# Mutating an antibody Fv against ribosomal protein L18

The target is 50S ribosomal protein L18 from Caesalpinioideae, or possibly one domain of it: MGEKRYLLRLFISAKHITANVMDESSCRIVATASTVEHAIKDAFDAKASASAIGEVLAMRLKSEGLGSGVHIDATREIQNKELHSCPKAWAILNAMRNRGFRIVLPHHNSNSYSS

The starting Fv, numbered sequentially along each chain, is: VH: QVQLVQSGAEVKKPGSSVKVSCKASGYTFTDHFIHWVRQAPGQGLEWIGWIDPGDGDTEYNEKFKGKATITADESTNTAYMELSSLRSEDTAVYYCARNGDKPSFDYWGQGTLVTVSS VL: DIQMTQSPSTLSASVGDRVTITCRSSQSNSDSDVGKYIEWYQQKPGKAPKLLIYKLSTLQSGVPARFSGSGSGTEFTLTISSLQPDDFATYYCFQFSLQGMTFGQGTKVEVK

The two are predicted to dock like this:
């Protein structure tokens, strides 16, 4: 069996944010957090925010046994959805990093940038 | 055509507050975040924070937490930034800027000079 | 907590010159260089900044082809292939990453 990979999925719209982490090998979602959840609205001053989604997602990942030092791969999600200029995406990622997760992101690609 | 029009220059005394407005037109206001950026006299640009006008979500540069408060009013297509407990160091031009689809700041307001003097 | 340092701070040039402005990011506590996206802005006295380049090398619509951006790792450049009278201005690099959003301190391009 290869190394376990956990993939971040981000669904950011004008009204809602949903984020989940998927175990790539099993294609199963390990944890989800969404602004449609009443528990999240209640916990964060009834104002759902991108940082709150990241915090909740991180706490749910820990309750599933994924802790400090685990890598969460956001590379393809950021690239494929062009989220590099999306402030809410970065707020979610930063909240998870502050909870001890290692966030894997797109790296510089000089061929991409020079063309 | 996208346009951001800011409120006029302000002269304030230390310890007071100021609220700068940024009225957007030419696009759907809730489709793009609004950033605030300051520029002290003779200095460079400094990012303050952003707001999502659709739900009021914000994020601030740590330096400006407790100093700046960013809000938006969907009914008037206007973003606001309030600066509290003004000091002479807060003298600057304050810009609003729209978050583009791909770039961070595609359209800018004309800037608002805030002067803090005794 | 990333910083962007531009060089030179001031550049004297003549119309027709090739001008290169460098922007260098500070080292982070991470081994990873991911997530950085470089933009370049032009600002003239008394005016708002104007976007020139985003995603390192993509020209914004309406920006002349004499402007180009490149770079990798921690070092990024804005090049003006043949300086025109309209290009005397201050130029800022900008990046965002997990450590936030940061402008460089600016490079003033002036006559001579």
């Amino acid at each position: 069996m290869g190394e376990k990979r956990y993939l971040l999925r981000l669904f950011i719209s004008a009204k809602h944010i949903t984020a989940n982490v998927m175990d790539e090998s099993s294609c199963r979602i390990v944890a989800t957090a969404s602004t449609v959840e009443h528990a999240i609205k209640d916990a964060f001053d009834a104002k759902a925010s991108a940082s709150a989604i990241g915090e909740v997602l991180a706490m749910r990942l820990k309750s599933e046994g994924l802790g400090s030092g685990v890598h969460i791969d956001a590379t393809r999600e950021i690239q494929n959805k062009e989220l590099h200029s999306c402030p809410k995406a970065w707020a979610i990622l930063n909240a998870m990093r502050n909870r001890g997760f290692r966030i894997v992101l797109p790296h510089h690609n000089s061929n991409s940038y020079s063309s | 055509q996208v346009q951001l029009v800011q409120s006029g220059a302000e002269v304030k005394k230390p310890g007071s507050s100021v609220k700068v407005s940024c009225k957007a037109s030419g696009y759907t206001f809730t489709d793009h975040f609004i950033h605030w950026v300051r520029q002290a006299p003779g200095q460079g640009l400094e990012w303050i924070g952003w707001i999502d006008p659709g739900d009021g979500d914000t994020e601030y540069n740590e330096k400006f937490k407790g100093k700046a408060t960013i809000t938006a009013d969907e009914s008037t297509n206007t973003a606001y930034m309030e600066l509290s407990s003004l000091r002479s160091e807060d003298t600057a031009v304050y810009y609003c800027a729209r978050n583009g689809d791909k770039p961070s700041f595609d359209y800018w307001g004309q800037g608002t000079l805030v002067t803090v003097s005794s | 907590d990333i910083q962007m340092t531009q060089s030179p701070s001031t550049l004297s040039a003549s119309v027709g010159d090739r001008v290169t402005i460098t922007c260098r990011s500070s080292q982070s506590n991470s081994d990873s260089d991911v997530g950085k996206y470089i933009e370049w802005y032009q600002q003239k006295p008394g005016k708002a900044p104007k976007l020139l380049i985003y995603k390192l090398s993509t020209l914004q619509s309406g920006v002349p082809a004499r402007f180009s951006g490149s770079g990798s790792g921690t070092e990024f450049t804005l090049t003006i292939s043949s300086l025109q009278p309209d290009d005397f201005a201050t130029y800022y690099c900008f990046q965002f990453s997990l450590q936030g959003m940061t402008f460089g301190q600016g490079t003033k391009v002036e006559v001579k």

All structures and binding effects here are model predictions and should not be taken as experimental results.

## CDR-L3 beside target H84 and W90

The first candidate carries L:F96Y and L:M101F (H: and L: mark the binder's heavy and light chains, and unprefixed residues are the target's). With both in place, predicted binding rises. L:F96 lies against H84, S85 and W90. Tyrosine keeps the H84 and W90 contacts and adds a hydrogen bond to the H84 backbone. At L:101, methionine rests on P87, whereas phenylalanine meets W90.

H:K102 loses a backbone hydrogen bond to S85, but the new bond and aromatic packing may outweigh this. Neither mutation can be credited alone, and the pair becomes the current lead.

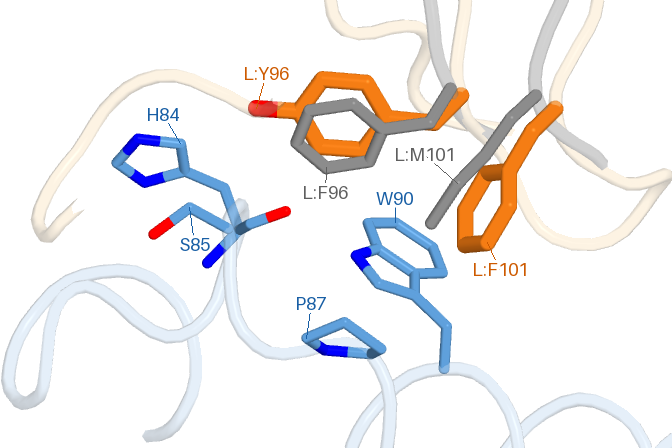
L:F96Y and L:M101F near H84, S85, P87 and W90, with old side chains gray, new ones orange and target residues blue. Throughout, dashed lines are the polar contacts of just the one model drawn; the text follows the consensus of the predictions, so the two can differ.

## The heavy chain around target P87 and K88

The next candidate combines H:D52N and H:G100S. According to the prediction, it binds far worse than the current lead and has no reliable pose. H:D52 in CDR-H2 packs against K88 and forms a salt bridge with it, which neutral asparagine cannot do. H:G100 in CDR-H3 only grazes S85, though serine could restrict the loop's backbone. The missing charge is a plausible cause, but the two effects cannot be separated.

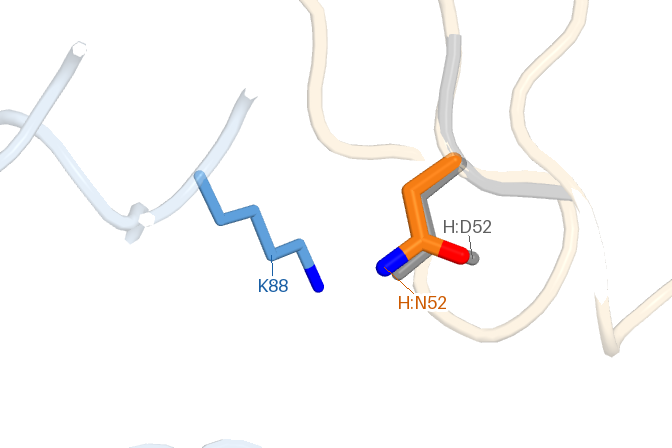
H:D52N beside K88, with the variant laid onto the earlier design's pose.

## The rim and center of the interface

Scoring H:E59R with L:D33Q suggests much poorer binding, with no dependable placement on the target. H:E59 in CDR-H2 brushes P87 and A91, and L:D33 in CDR-L1 lightly touches R102, I103, L105 and H107. Such faint contacts explain little. Both mutations remove a negative charge and one adds a positive charge, which may suit this basic surface poorly.

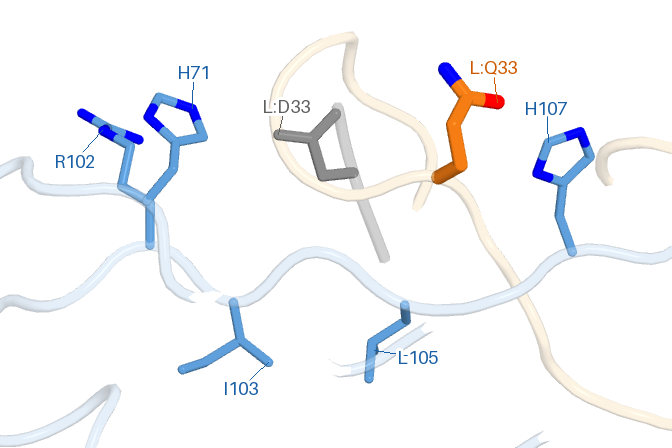
L:D33Q near H71, R102, I103, L105 and H107.

Binding is next evaluated for L:F101Y, which is predicted to make little difference. The phenylalanine packs against W90, while tyrosine only skims P87 and W90. The added hydroxyl seems to bring no benefit, so the current lead keeps L:F101.

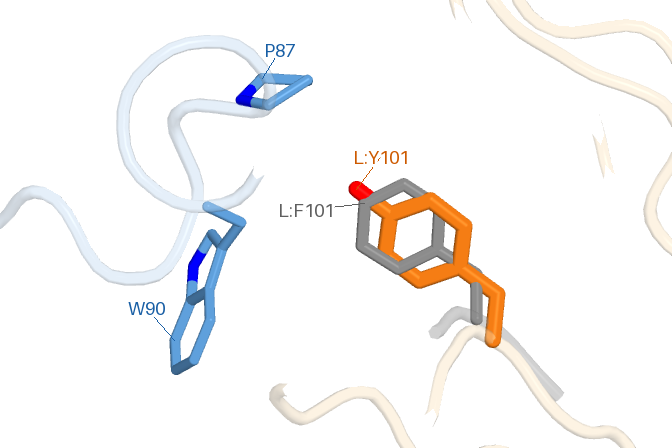
L:F101Y beside P87 and W90.

For the binder in complex with the target, the combination of H:W50R, H:D101L and L:L56H is predicted to reduce affinity sharply, and the pose becomes uncertain. H:W50 in CDR-H2 covers P87 and K88, so arginine would put a positive charge beside a lysine. H:D101 in CDR-H3 bonds to S85 through its backbone, which leucine could in principle still do. L:L56 in CDR-L2 just reaches H108 and S110. Losing the tryptophan is the likeliest problem, though this candidate does not isolate it.

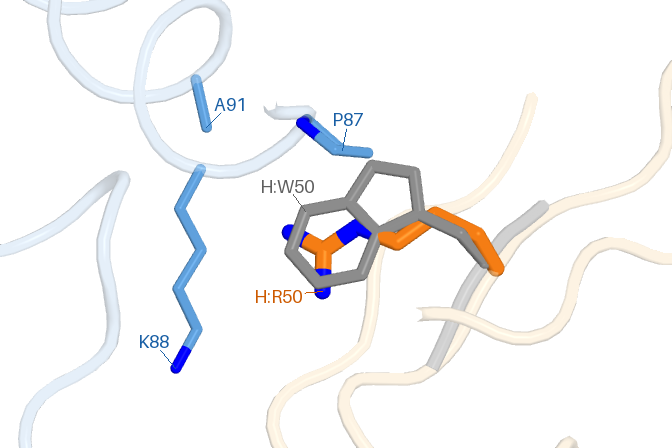
H:W50R near P87, K88 and A91, with the variant laid onto the earlier design's pose.

## The light chain from target H84 to L105

The predicted grip of the L:K55N variant loosens greatly, and no trustworthy pose remains. L:K55 in CDR-L2 lies against H84 without a salt bridge to the target. Lysine's long hydrocarbon stem can serve as a packing surface, and the shorter, polar asparagine may be unable to replace it.

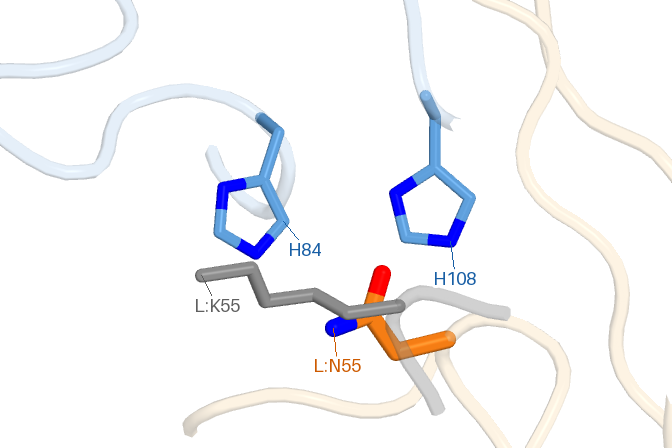
L:K55N near H84 and H108.

With L:Y37F and L:L98I in place, predicted binding falls. In CDR-L1, phenylalanine keeps the tyrosine's contacts with H84 and W90 and adds Y113. In CDR-L3, isoleucine meets the same residues as leucine: W90, L93, N94, R97, I103 and L105. Elsewhere, L:K55 picks up Y113 and L:L56 picks up N109. These contacts do not account for the decline, and they show that touching more residues need not improve a design. The current lead stands.

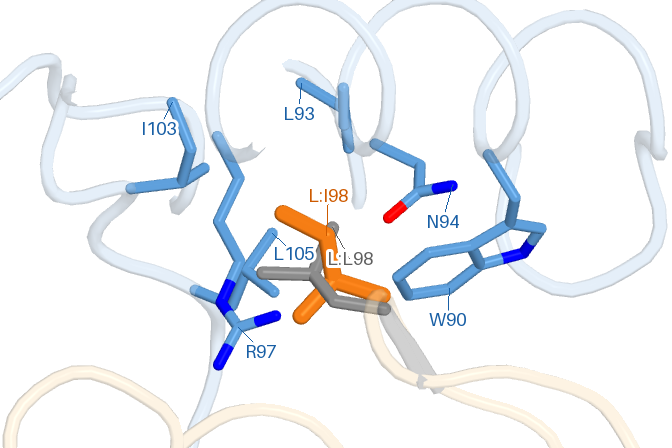
L:L98I among W90, L93, N94, R97, I103 and L105.

## Side chains facing target A50, H84 and P87

According to the prediction, the H:D57N variant binds far worse than the current lead, without a settled pose. H:D57 in CDR-H2 packs against S49 and K88 and hydrogen-bonds to the A50 backbone. Asparagine is almost the same size, but it is neutral and swaps an acceptor oxygen for a donor group. Charge or hydrogen bonding therefore probably matters more here than shape.

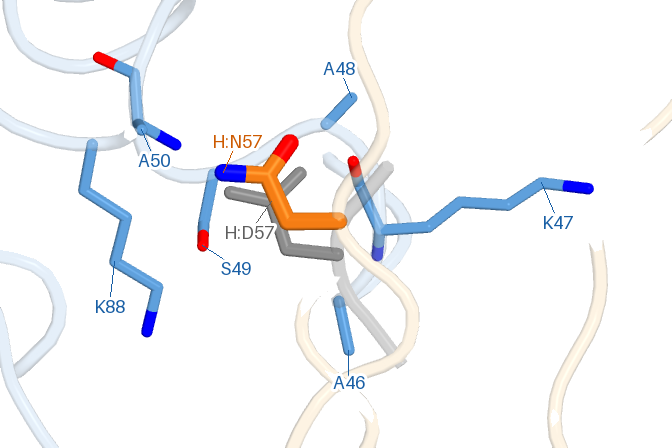
H:D57N beside the A46 to A50 stretch and K88.

Scoring L:Y37K suggests much weaker binding, and the model cannot place the variant with confidence. The tyrosine presents a flat ring to H84 and W90. A flexible, charged lysine is probably a poor substitute against those two rings.

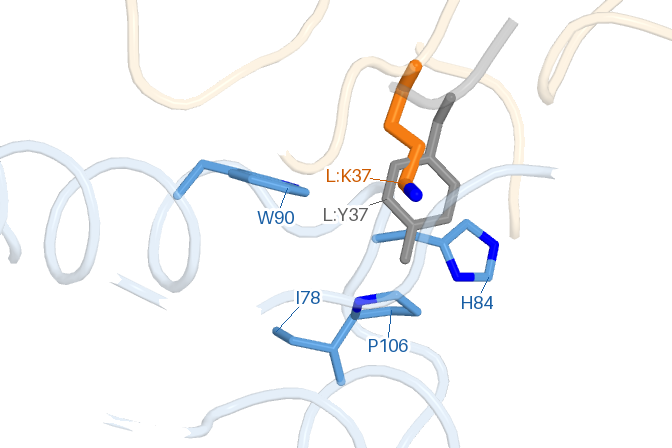
L:Y37K near I78, H84, W90 and P106.

Binding is then evaluated for H:W50M, which hurts it badly in the prediction and leaves the pose in doubt. Methionine is hydrophobic and uncharged, yet it does not stand in for tryptophan against P87 and K88. Proline rings and lysine side chains both pack well on aromatic faces, so this position seems to need the broad indole surface.

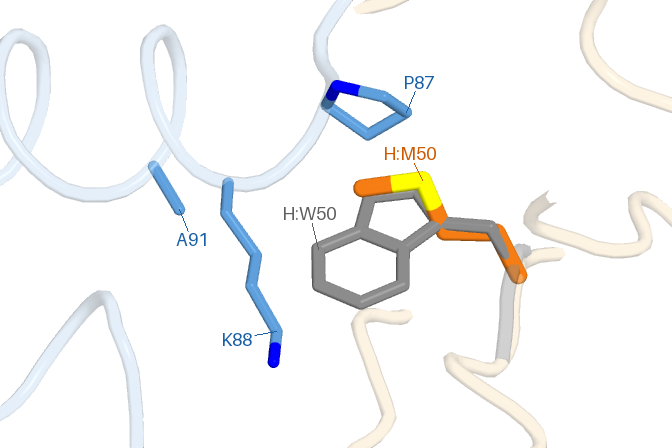
H:W50M near P87, K88 and A91, with the variant laid onto the earlier design's pose.

## CDR-H3 and neighboring loops

For the binder in complex with the target, H:D57I, H:P103L and L:L98Y together are computed to lower affinity steeply, with no convincing pose. Isoleucine removes the carboxylate at H:57, which the asparagine variant already suggests is important. Tyrosine may crowd the site that L:L98 fills between W90 and L105. H:P103 in CDR-H3 hardly touches S85, and the other mutations obscure any effect of leucine there.

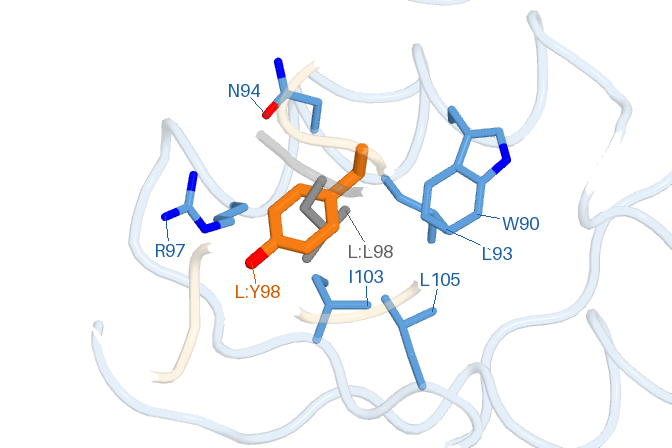
L:L98Y among W90, L93, N94, R97, I103 and L105, with the variant laid onto the earlier design's pose.

The modelled grip of the H:P103M variant tightens. Methionine, like proline, only brushes S85, so direct contacts do not explain the gain. Replacing proline frees the backbone and might let CDR-H3 settle more favorably. The mutation joins L:F96Y and L:M101F in the current lead.

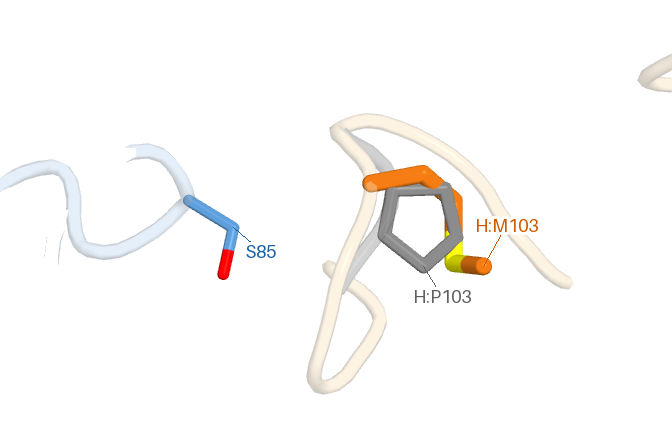
H:P103M beside S85.

## CDR-L1 along target I103 to H108

With L:D33N, L:T58K and L:L98I in place, predicted binding falls a long way. In the current lead, L:D33 packs against H108 and hydrogen-bonds to it through its backbone, while asparagine merely grazes H107 and H108. Neither threonine nor lysine at L:58 in CDR-L2 contacts the target steadily, and L:I98 keeps leucine's partners. H:W50 also loses its packing on K88. The lost contacts may contribute, but no single mutation can be blamed.

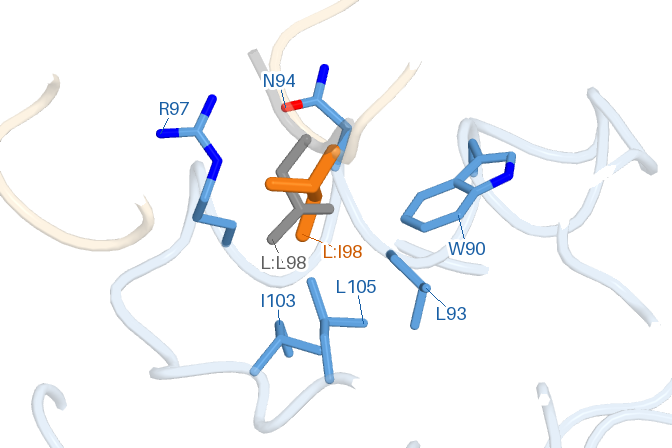
L:L98I among W90, L93, N94, R97, I103 and L105, in the candidate with L:D33N and L:T58K.

According to the prediction, a candidate with H:G54S, L:D33N and L:L98I binds far worse than the current lead. H:G54 in CDR-H2 has no steady target contact, and serine gains a hydrogen bond to the A14 backbone. However, L:N33 gives up the H108 bonds for light contact with I103 and L105, and L:I98 loses L105. The new bond apparently cannot offset the other changes.

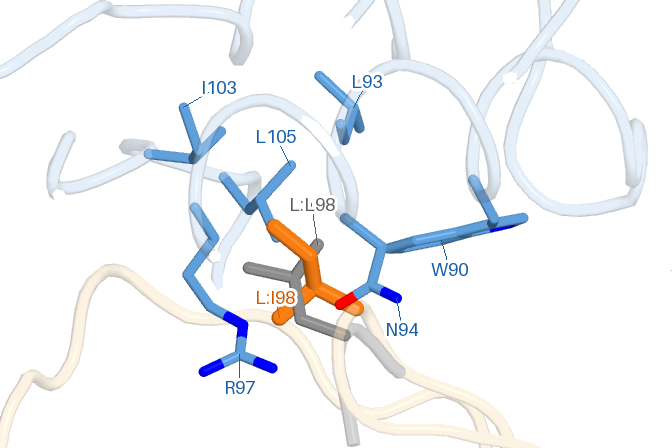
L:L98I among W90, L93, N94, R97, I103 and L105, in the candidate with H:G54S and L:D33N.

Scoring L:D33N, L:K36I and L:L98I suggests better binding. L:N33 trades the H108 contacts for a hydrogen bond to the I103 backbone. L:K36 packs against H108 and bonds to it through its backbone, whereas isoleucine only skims it. L:I98 retains all of leucine's partners.

The surrounding loop also finds new contacts. L:N29 hydrogen-bonds to the H108 backbone, and L:S32 pairs backbone to backbone with L105, although L:V34 loses H107. Nearby, L:L56 gains N109. CDR-L1 may thus fit the target's backbone better in a new arrangement. L:K36I distinguishes this candidate from the previous two, but each of those has its own third mutation, so the credit stays with the combination. All three mutations enter the current lead.

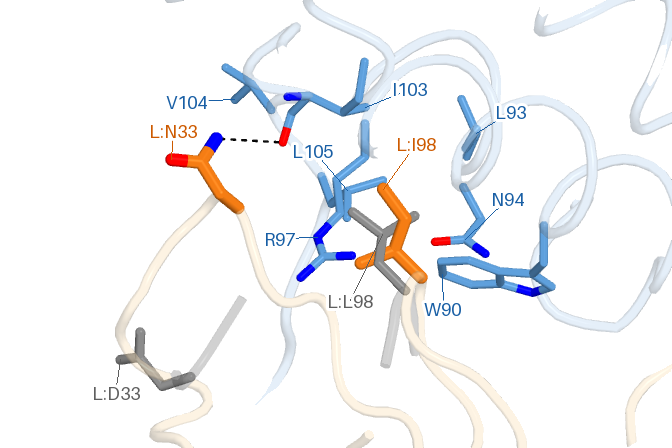
L:L98I and L:D33N near W90, L93, R97, I103, V104 and L105.

## Light-chain residues around target W90

Binding is evaluated for L:Y37N, which is predicted to hurt it severely and gives no reliable pose. L:Y37 now packs against H108 as well as H84 and W90. Asparagine is probably too small to span these residues, and like lysine it lacks an aromatic face.

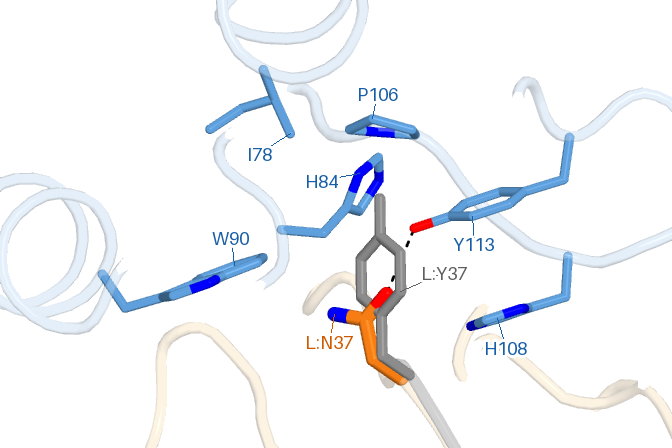
L:Y37N near I78, H84, W90, P106, H108 and Y113.

For the binder in complex with the target, the combination of L:Y37F, L:Y96F and L:I98W is predicted to reduce affinity greatly, again leaving the pose unresolved. Both tyrosines that pack on H84 and W90 lose their hydroxyls, and a bulky tryptophan replaces the isoleucine between W90 and L105. Crowding at L:98 would fit the earlier candidate with tyrosine there, but neither tests that position alone.

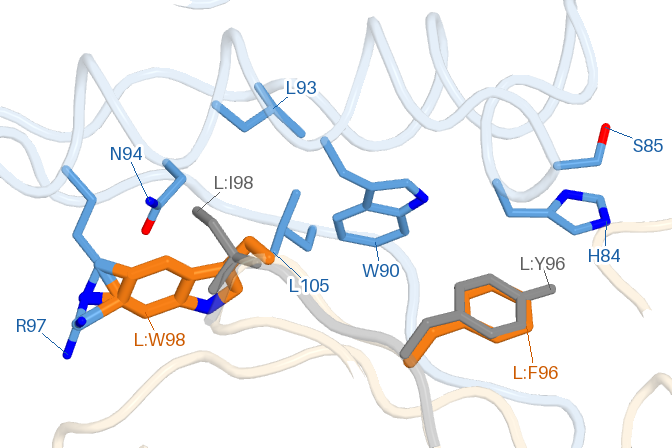
L:I98W and L:Y96F near H84, S85, W90, L93, N94, R97 and L105.

## The resulting Fv and its interface

The best design overall carries H:P103M, L:D33N, L:K36I, L:F96Y, L:L98I and L:M101F. It is predicted to bind far better than the starting Fv, with a confidently modelled interface.

Its sequence is: VH: QVQLVQSGAEVKKPGSSVKVSCKASGYTFTDHFIHWVRQAPGQGLEWIGWIDPGDGDTEYNEKFKGKATITADESTNTAYMELSSLRSEDTAVYYCARNGDKMSFDYWGQGTLVTVSS VL: DIQMTQSPSTLSASVGDRVTITCRSSQSNSDSNVGIYIEWYQQKPGKAPKLLIYKLSTLQSGVPARFSGSGSGTEFTLTISSLQPDDFATYYCFQYSIQGFTFGQGTKVEVK

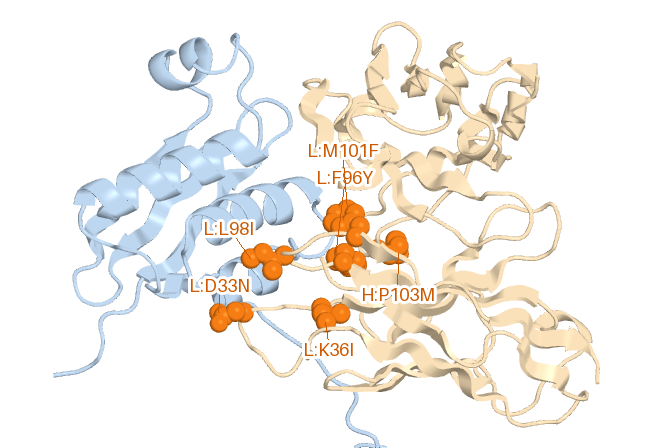
The whole final complex, with the target pale blue, the binder pale orange and side chains that differ from the start as orange spheres.

Around P87 and K88, the predictions favor aromatic packing and negative charge. H:F33 and H:W50 cover both residues, H:D52 and H:D55 form salt bridges with K88, and H:D57 bonds to the A50 backbone. Nearby, H:N99 and H:D101 hydrogen-bond to S85, and methionine is preferred to proline at H:103.

Against H84 and W90, the favored design has tyrosines at L:37 and L:96, with the long L:K55 side chain on H84. Phenylalanine and tyrosine do about equally well at L:101. The patch formed by W90, L93, I103 and L105 accommodates leucine or isoleucine at L:98. Along I103 to H108, the predictions favor a CDR-L1 that bonds to the target's backbone through L:N29, L:S32 and L:N33, a pattern seen when L:D33N, L:K36I and L:L98I come together.

The predictions argue most clearly against replacing the rings at H:W50 and L:Y37 with nonaromatic side chains, neutralizing H:D57 or shortening L:K55 to asparagine. Neutralizing H:D52 and placing large aromatics at L:98 also look unfavorable, although that evidence comes only from combined mutations.